Student: The target is TusB, a sulfurtransferase complex subunit from Methylococcus: MSVLHLVNASPFESAALSRCLARAGEGDAVLLLENGVYGALAGCRFSDEVAAAATRLDIRVLAPDLDARGLCASNLLQSLDRVGYDGFVELAVRHELSLTWT

The starting binder is a nanobody: QVQLQESGGGLVQPGGSLRLSCAASGLNVSFHTLSWVRQAPGEGREWVSDIRWSGSETFYADSVKGRFTIARDNVKNTLYLLMDSLKSDDTAVYYCARRVYYDPNTRSDLEQWGQGTQVTVSS

Structure prediction before any mutation:
Amino acid sequence: MSVLHLVNASPFESAALSRCLARAGEGDAVLLLENGVYGALAGCRFSDEVAAAATRLDIRVLAPDLDARGLCASNLLQSLDRVGYDGFVELAVRHELSLTWT
Amino acid sequence: QVQLQESGGGLVQPGGSLRLSCAASGLNVSFHTLSWVRQAPGEGREWVSDIRWSGSETFYADSVKGRFTIARDNVKNTLYLLMDSLKSDDTAVYYCARRVYYDPNTRSDLEQWGQGTQVTVSS
């Protein structure tokens, strides 16, 4: 019943993140990866929605994909944790299903 | 915005007990690995204890094992440190923090410090 949601599209270009947040339920986690890491930015139109969702959902952002795009901690919402590939694997094994949102 | 607020410190005699609290806002304690860290006067910061985001697995520094217990209350969104058998060496300002994991892992992964709460153990 628990789902790991993988969001790999930028909120500047796609409704993937907004659709994911509307569908994700208790016990689910959300991982922002690839261009989806832009969803972790502070100070954008979508940032308040993401920050509010992070109080009810486990939302994390893949650190290697942030690094590849030159995004540093000062650019990001404080309420989201960064994870490496080890953390990605840990999320994957703790959830029964994964869904990808593009 | 994320805020962490420590409380529950005070003056206690050796052998005494205290319960520290860390109230979180803007951050759900059940989704994060949370830590207690302390700093004695004139010294560097010393890690005390972790509770993992998953499974509630707990870890303790050798100096506090058997005496301290880390716990969280997901309903109250609060982290606790239950301290028993306190010694003068436990005198410090205690901070709660969030542990962030990276590839590769480093000790510089503690973030989100509150104001701290003073614990003083003296007779």

How does it sit?

Tutor: All structures and outcomes here are computed, not measured. Numbering is sequential along each chain, without an antibody scheme. In the binder's CDR1 loop, Phe31 rests on target residues 56 to 58. In CDR2, Trp53 lies against target Arg60, Glu90 and Leu91. Binder Arg52, Arg98 and Glu111 form salt bridges with target Glu90, Asp81 and Arg82, respectively.

Student: Is the mutant with F31W, S54F and D103W better, worse or the same for binding?

Tutor: Far worse, by prediction. Binder Phe31, Ser54 and Asp103 originally hydrogen-bond to target Arg60, Glu90 and Tyr85. Three larger side chains may crowd the interface, but no reliable pose emerges to show it.

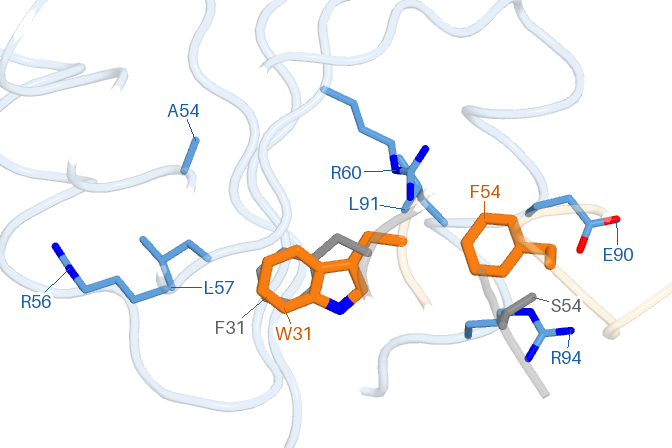
F31W and S54F near target Ala54, Arg56, Leu57, Arg60, Glu90, Leu91 and Arg94, with old side chains gray, new ones orange and target residues blue. Each close-up shows one of several predicted models, with close polar atoms joined by dashes; only those that persist from model to model count as bonds in the text.

Student: Does combining S54H, R98L and E111Q improve binding, or is it a liability?

Tutor: It's a major predicted liability. The binder gives up the CDR3 charges that pair with target Asp81 and Arg82, and cannot be placed confidently. Those bridges are plausible causes, though no edit is isolated.

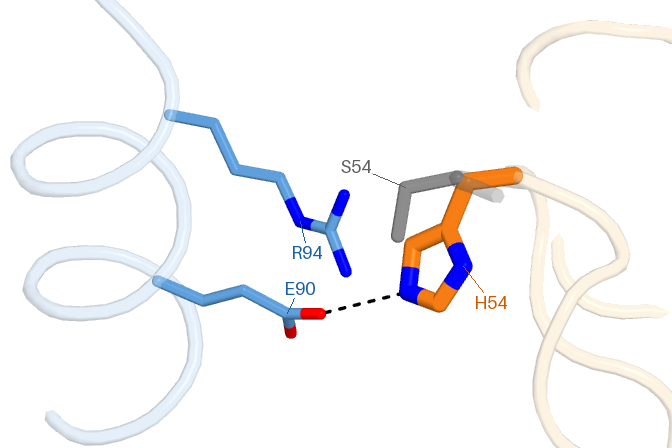
S54H near target Glu90 and Arg94.

Student: Is V100A worth making?

Tutor: Probably, yes; a gain in binding is predicted. In CDR3, valine leans on target Arg82, whereas alanine makes a backbone-to-backbone hydrogen bond with it. A smaller side chain may let the chains settle together. This becomes the current lead.

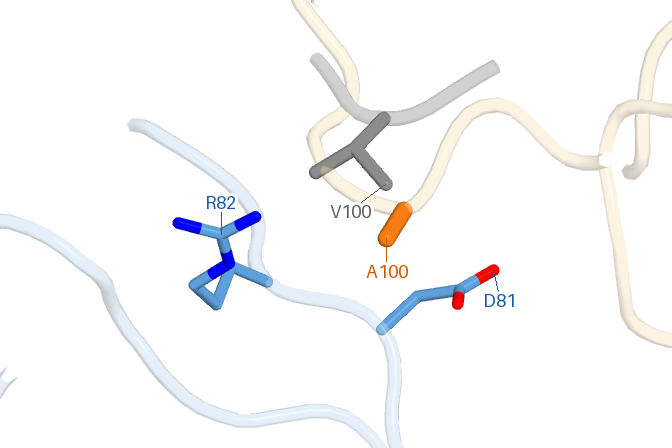
V100A near target Asp81 and Arg82.

Student: How does Y101R stack up against the current lead?

Tutor: Far behind it in the predictions. Binder Tyr101 covers target Ala63, Arg82, Val83 and Gly84, while the mutant has no dependable pose. Replacing that ring with a positive charge beside target Arg82 probably suits the patch poorly.

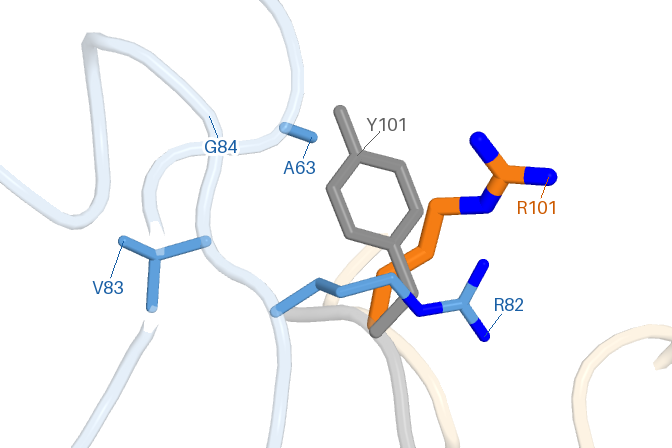
Y101R laid onto the earlier pose, near target Ala63, Arg82, Val83 and Gly84.

Student: Is R52H with Y101L and P104K better, worse or the same?

Tutor: About the same, as modelled, so the current lead stays. Binder His52 hydrogen-bonds to target Glu90 in place of the salt bridge, Leu101 still touches target Arg82 and Val83, and Lys104 adds a backbone hydrogen bond to target Asp86. Leucine seems an adequate hydrophobic substitute, unless the other edits compensate.

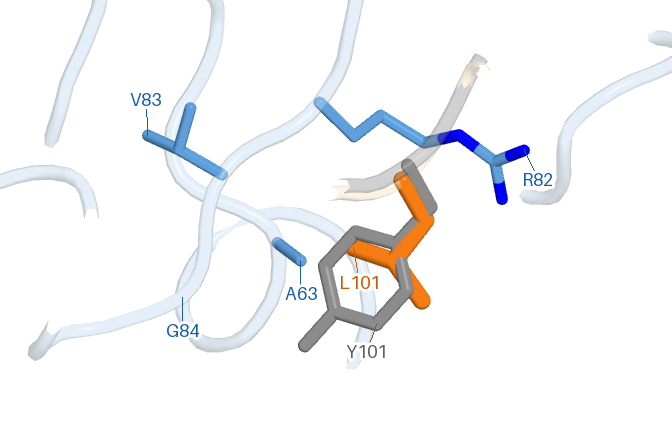
Y101L near target Ala63, Arg82, Val83 and Gly84.

Student: Does R98F help binding or hurt it?

Tutor: It's predicted to hurt badly. Binder Arg98 pairs with target Asp81 and hydrogen-bonds to the target's Gln78 backbone. A phenyl ring can do neither, which may explain why no convincing pose remains.

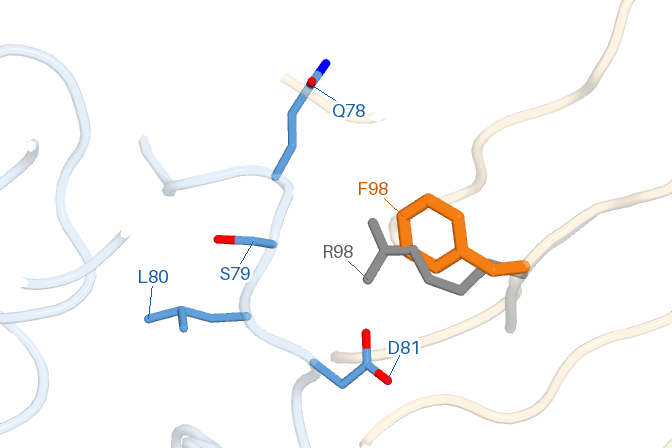
R98F laid onto the earlier pose, near target Gln78, Ser79, Leu80 and Asp81.

Student: What about G55D? Worth it?

Tutor: Probably; binding is expected to improve, making this the current lead. Either residue at this CDR2 position only grazes target Arg94. Target Glu90 loses its contacts with binder Arg52 and Trp53 and gains packing from Tyr102. Attraction between the new aspartate and target Arg94 could help, but the contacts don't settle the cause.

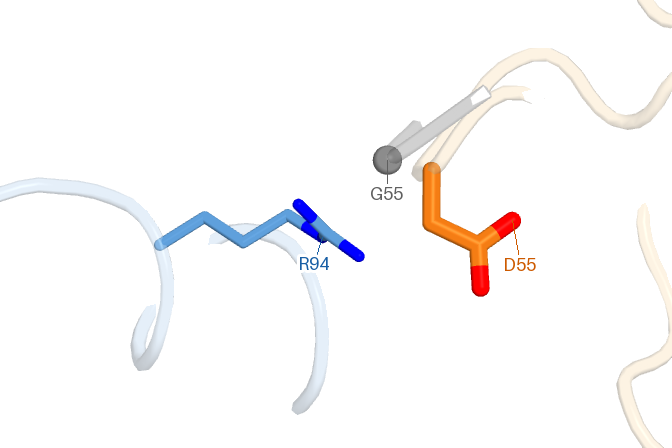
G55D near target Arg94.

Student: How does A100Y compare with the current lead?

Tutor: It's predicted to trail far behind. Tyrosine lies against target Asp81 and Arg82, but alanine's backbone bond disappears, and binder Tyr102 loses hold of target Gly87 and Glu90. The bulk apparently displaces the loop.

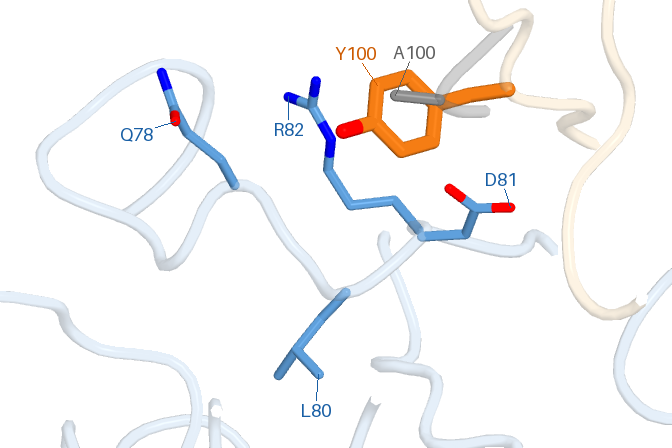
A100Y near target Gln78, Leu80, Asp81 and Arg82.

Student: Is E111M better, worse or the same?

Tutor: Worse, by prediction. Uncharged methionine cannot keep glutamate's salt bridge to target Arg82 and finds no lasting contact. Binder Val2 and Tyr102 also lose hydrogen bonds, suggesting that the bridge steadies the wider interface.

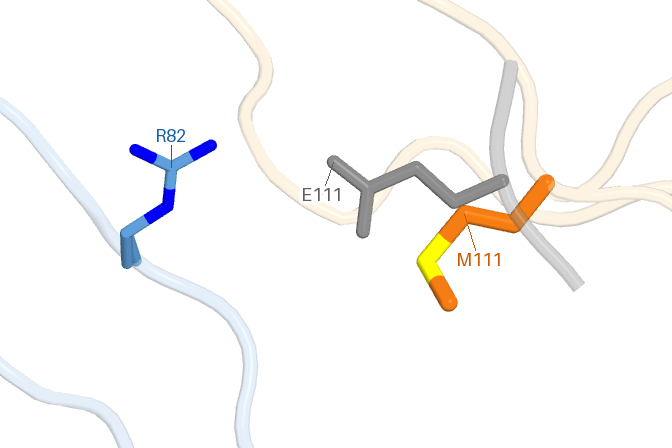
E111M near target Arg82.

Student: Are L27F, S54D and Y101E together an improvement or a liability?

Tutor: A large liability, as computed. Binder position 27 stays peripheral. Asp54 puts a negative charge beside target Glu90, where serine offers a hydrogen bond, and Glu101 only skims the patch tyrosine covers. Repulsion and lost packing may both contribute.

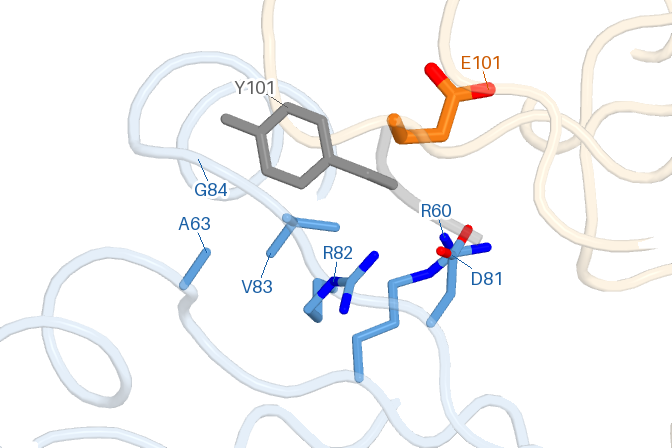
Y101E near target Arg60, Ala63, Asp81, Arg82, Val83 and Gly84.

Student: Is going back with A100V worthwhile?

Tutor: Probably not; binding is predicted to fall sharply. The backbone bond to target Arg82 goes, as do binder Tyr102's contacts with target Gly87 and Glu90. Even valine seems too bulky.

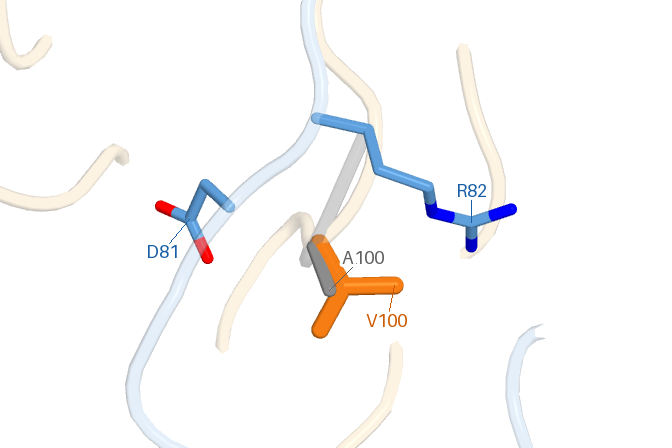
A100V near target Asp81 and Arg82.

Student: How does the mutant with G26S, T33W and W53Y stack up?

Tutor: Ahead in the predictions, so it becomes the current lead. Where binder Trp53 rests on target Arg60 and Leu91, Tyr53 touches and hydrogen-bonds to target Asp58 and Arg60, a polar pair that plausibly suits its hydroxyl. Binder Tyr101 gains a hydrogen bond to the target's Gly84 backbone. In CDR1, Ser26 makes only glancing contact and Trp33 nothing steady, though this comparison cannot divide the credit.

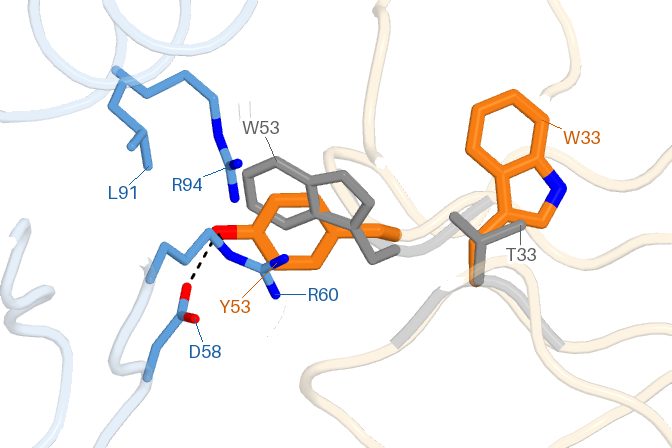
W53Y and T33W, with target Asp58, Arg60, Leu91 and Arg94.

Student: Is Y53L with R98N and Y102M better, worse or the same?

Tutor: Far worse, as modelled, with no trustworthy pose. The edits remove side chains that bond to target Asp58, Arg60, Asp81 and Glu90, and any of those losses could matter.

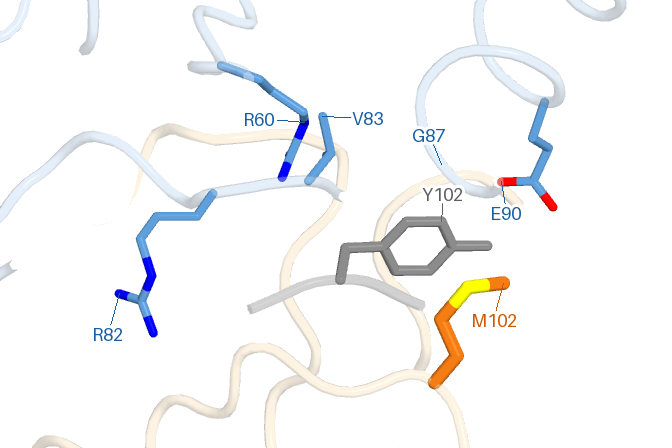
Y102M laid onto the earlier pose, near target Arg60, Arg82, Val83, Gly87 and Glu90.

Student: Does Y53W alone improve binding, or is it a liability?

Tutor: It's a severe predicted liability. Tryptophan lacks the hydroxyl that tyrosine offers target Asp58 and Arg60, and the binder's placement becomes uncertain. Tyr53 thus matters alongside binder Ser26 and Trp33, although earlier designs accommodate tryptophan here.

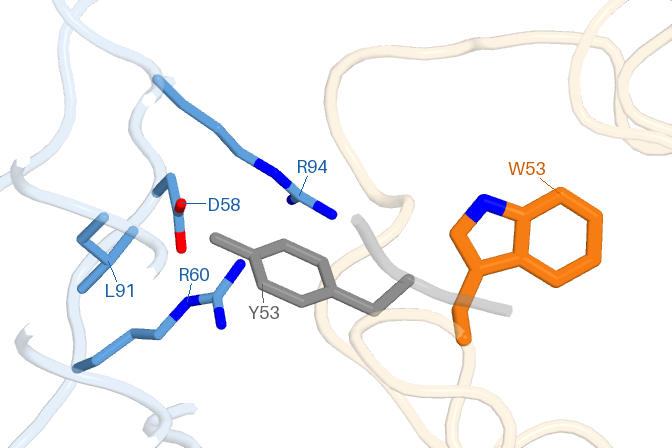
Y53W near target Asp58, Arg60, Leu91 and Arg94.

Student: Would S26H be worth it?

Tutor: Not for binding; little change is expected, and the current lead stays. Both residues merely brush target Thr55 and Ser79. Binder Tyr53 loses contact with target Asp58, so that contact may be dispensable.

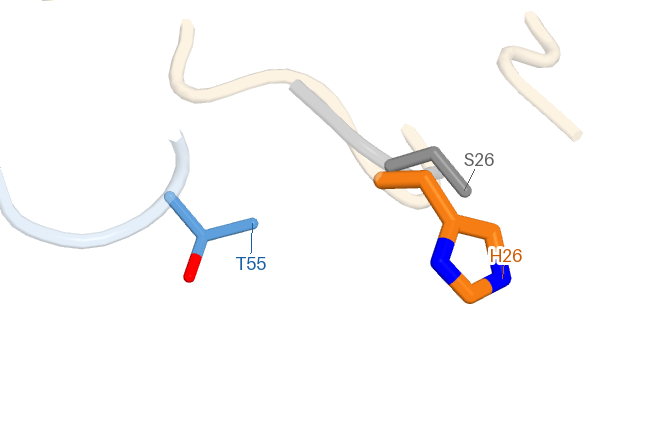
S26H near target Thr55.

Student: How does A100V fare against the current lead, now that it carries Tyr53?

Tutor: Far behind, by prediction. This time valine keeps the backbone bond to target Arg82, so that bond cannot fully explain alanine's advantage. Binder Arg52 regains its bridge to target Glu90, but Tyr101 loses its bond to target Gly84, again suggesting a shifted loop.

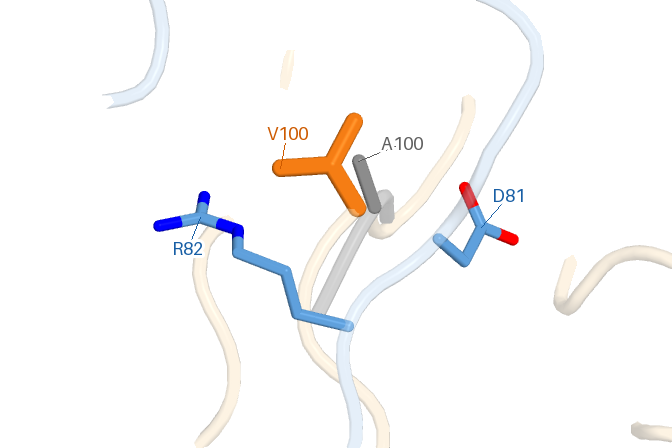
A100V near target Asp81 and Arg82.

Student: Is S54P with A100H and E111R better, worse or the same?

Tutor: Much worse in the predictions. Binder Pro54 touches target Arg94 without serine's backbone bond, and His100 keeps its backbone bond while pressing on target Gln78. Binder Arg111 reverses a charge and loses the bridge to target Arg82. The blame cannot be separated.

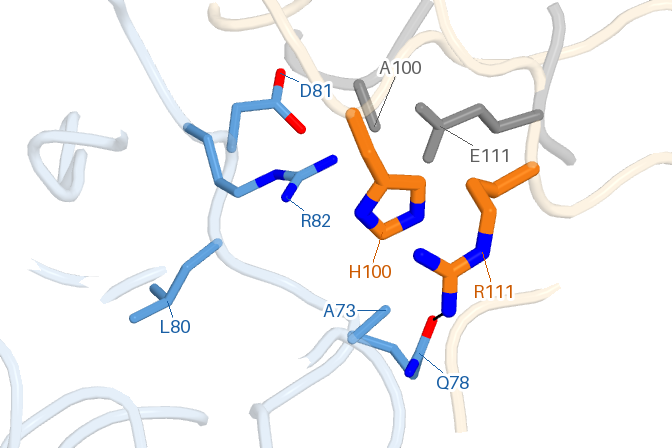
A100H and E111R near target Ala73, Gln78, Leu80, Asp81 and Arg82.

Student: Does E57S help or hurt?

Tutor: It's predicted to hurt greatly, leaving no reliable pose. Binder Glu57, in CDR2, has no persistent target contact, so the contacts don't explain this result.

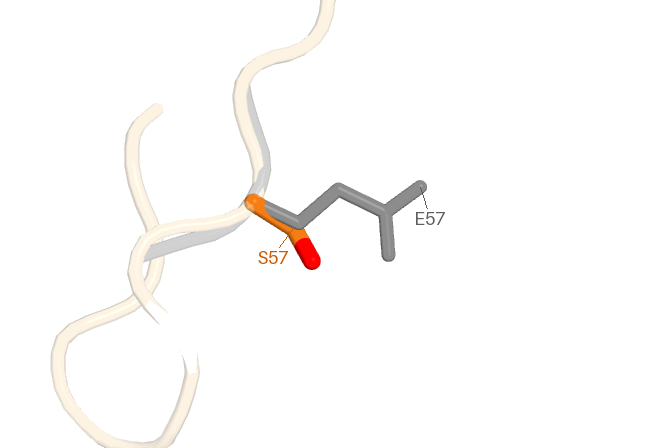
E57S laid onto the earlier pose, with no target residue close enough to draw.

Student: Which design comes out best overall?

Tutor: The one carrying G26S, T33W, W53Y, G55D and V100A, which has a confidently modelled interface and is predicted to bind far better than the start: QVQLQESGGGLVQPGGSLRLSCAASSLNVSFHWLSWVRQAPGEGREWVSDIRYSDSETFYADSVKGRFTIARDNVKNTLYLLMDSLKSDDTAVYYCARRAYYDPNTRSDLEQWGQGTQVTVSS

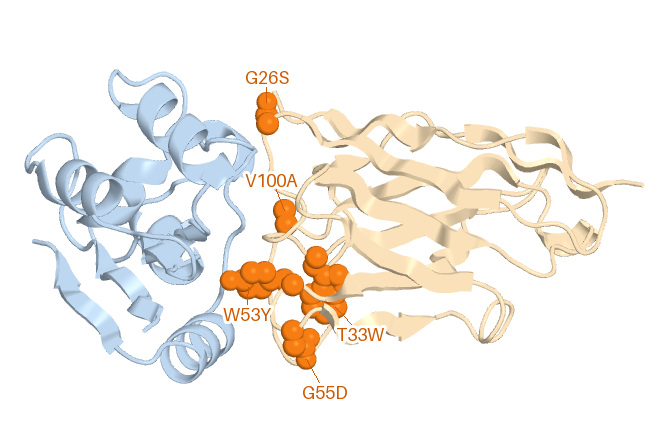
The final complex, with the target pale blue, the binder pale orange and side chains that differ from the start as orange spheres.

Student: What does this target want from a binder?

Tutor: The predictions favor a CDR3 lying close along target residues 81 to 84, with binder Arg98 and Glu111 supplying opposite charges for target Asp81 and Arg82. They favor a small alanine at binder position 100 and an uncharged packing residue at 101, either tyrosine or perhaps leucine. Binder Tyr102 reaches target Glu90, while Phe31 and His32 contribute from CDR1, though none of these is edited alone.

In CDR2, they favor tyrosine at 53 against target Arg60, aspartate at 55 and, for unclear reasons, keeping Glu57. They argue against bulk at binder position 100, charge at 101 and losing the salt bridge at 98 or 111.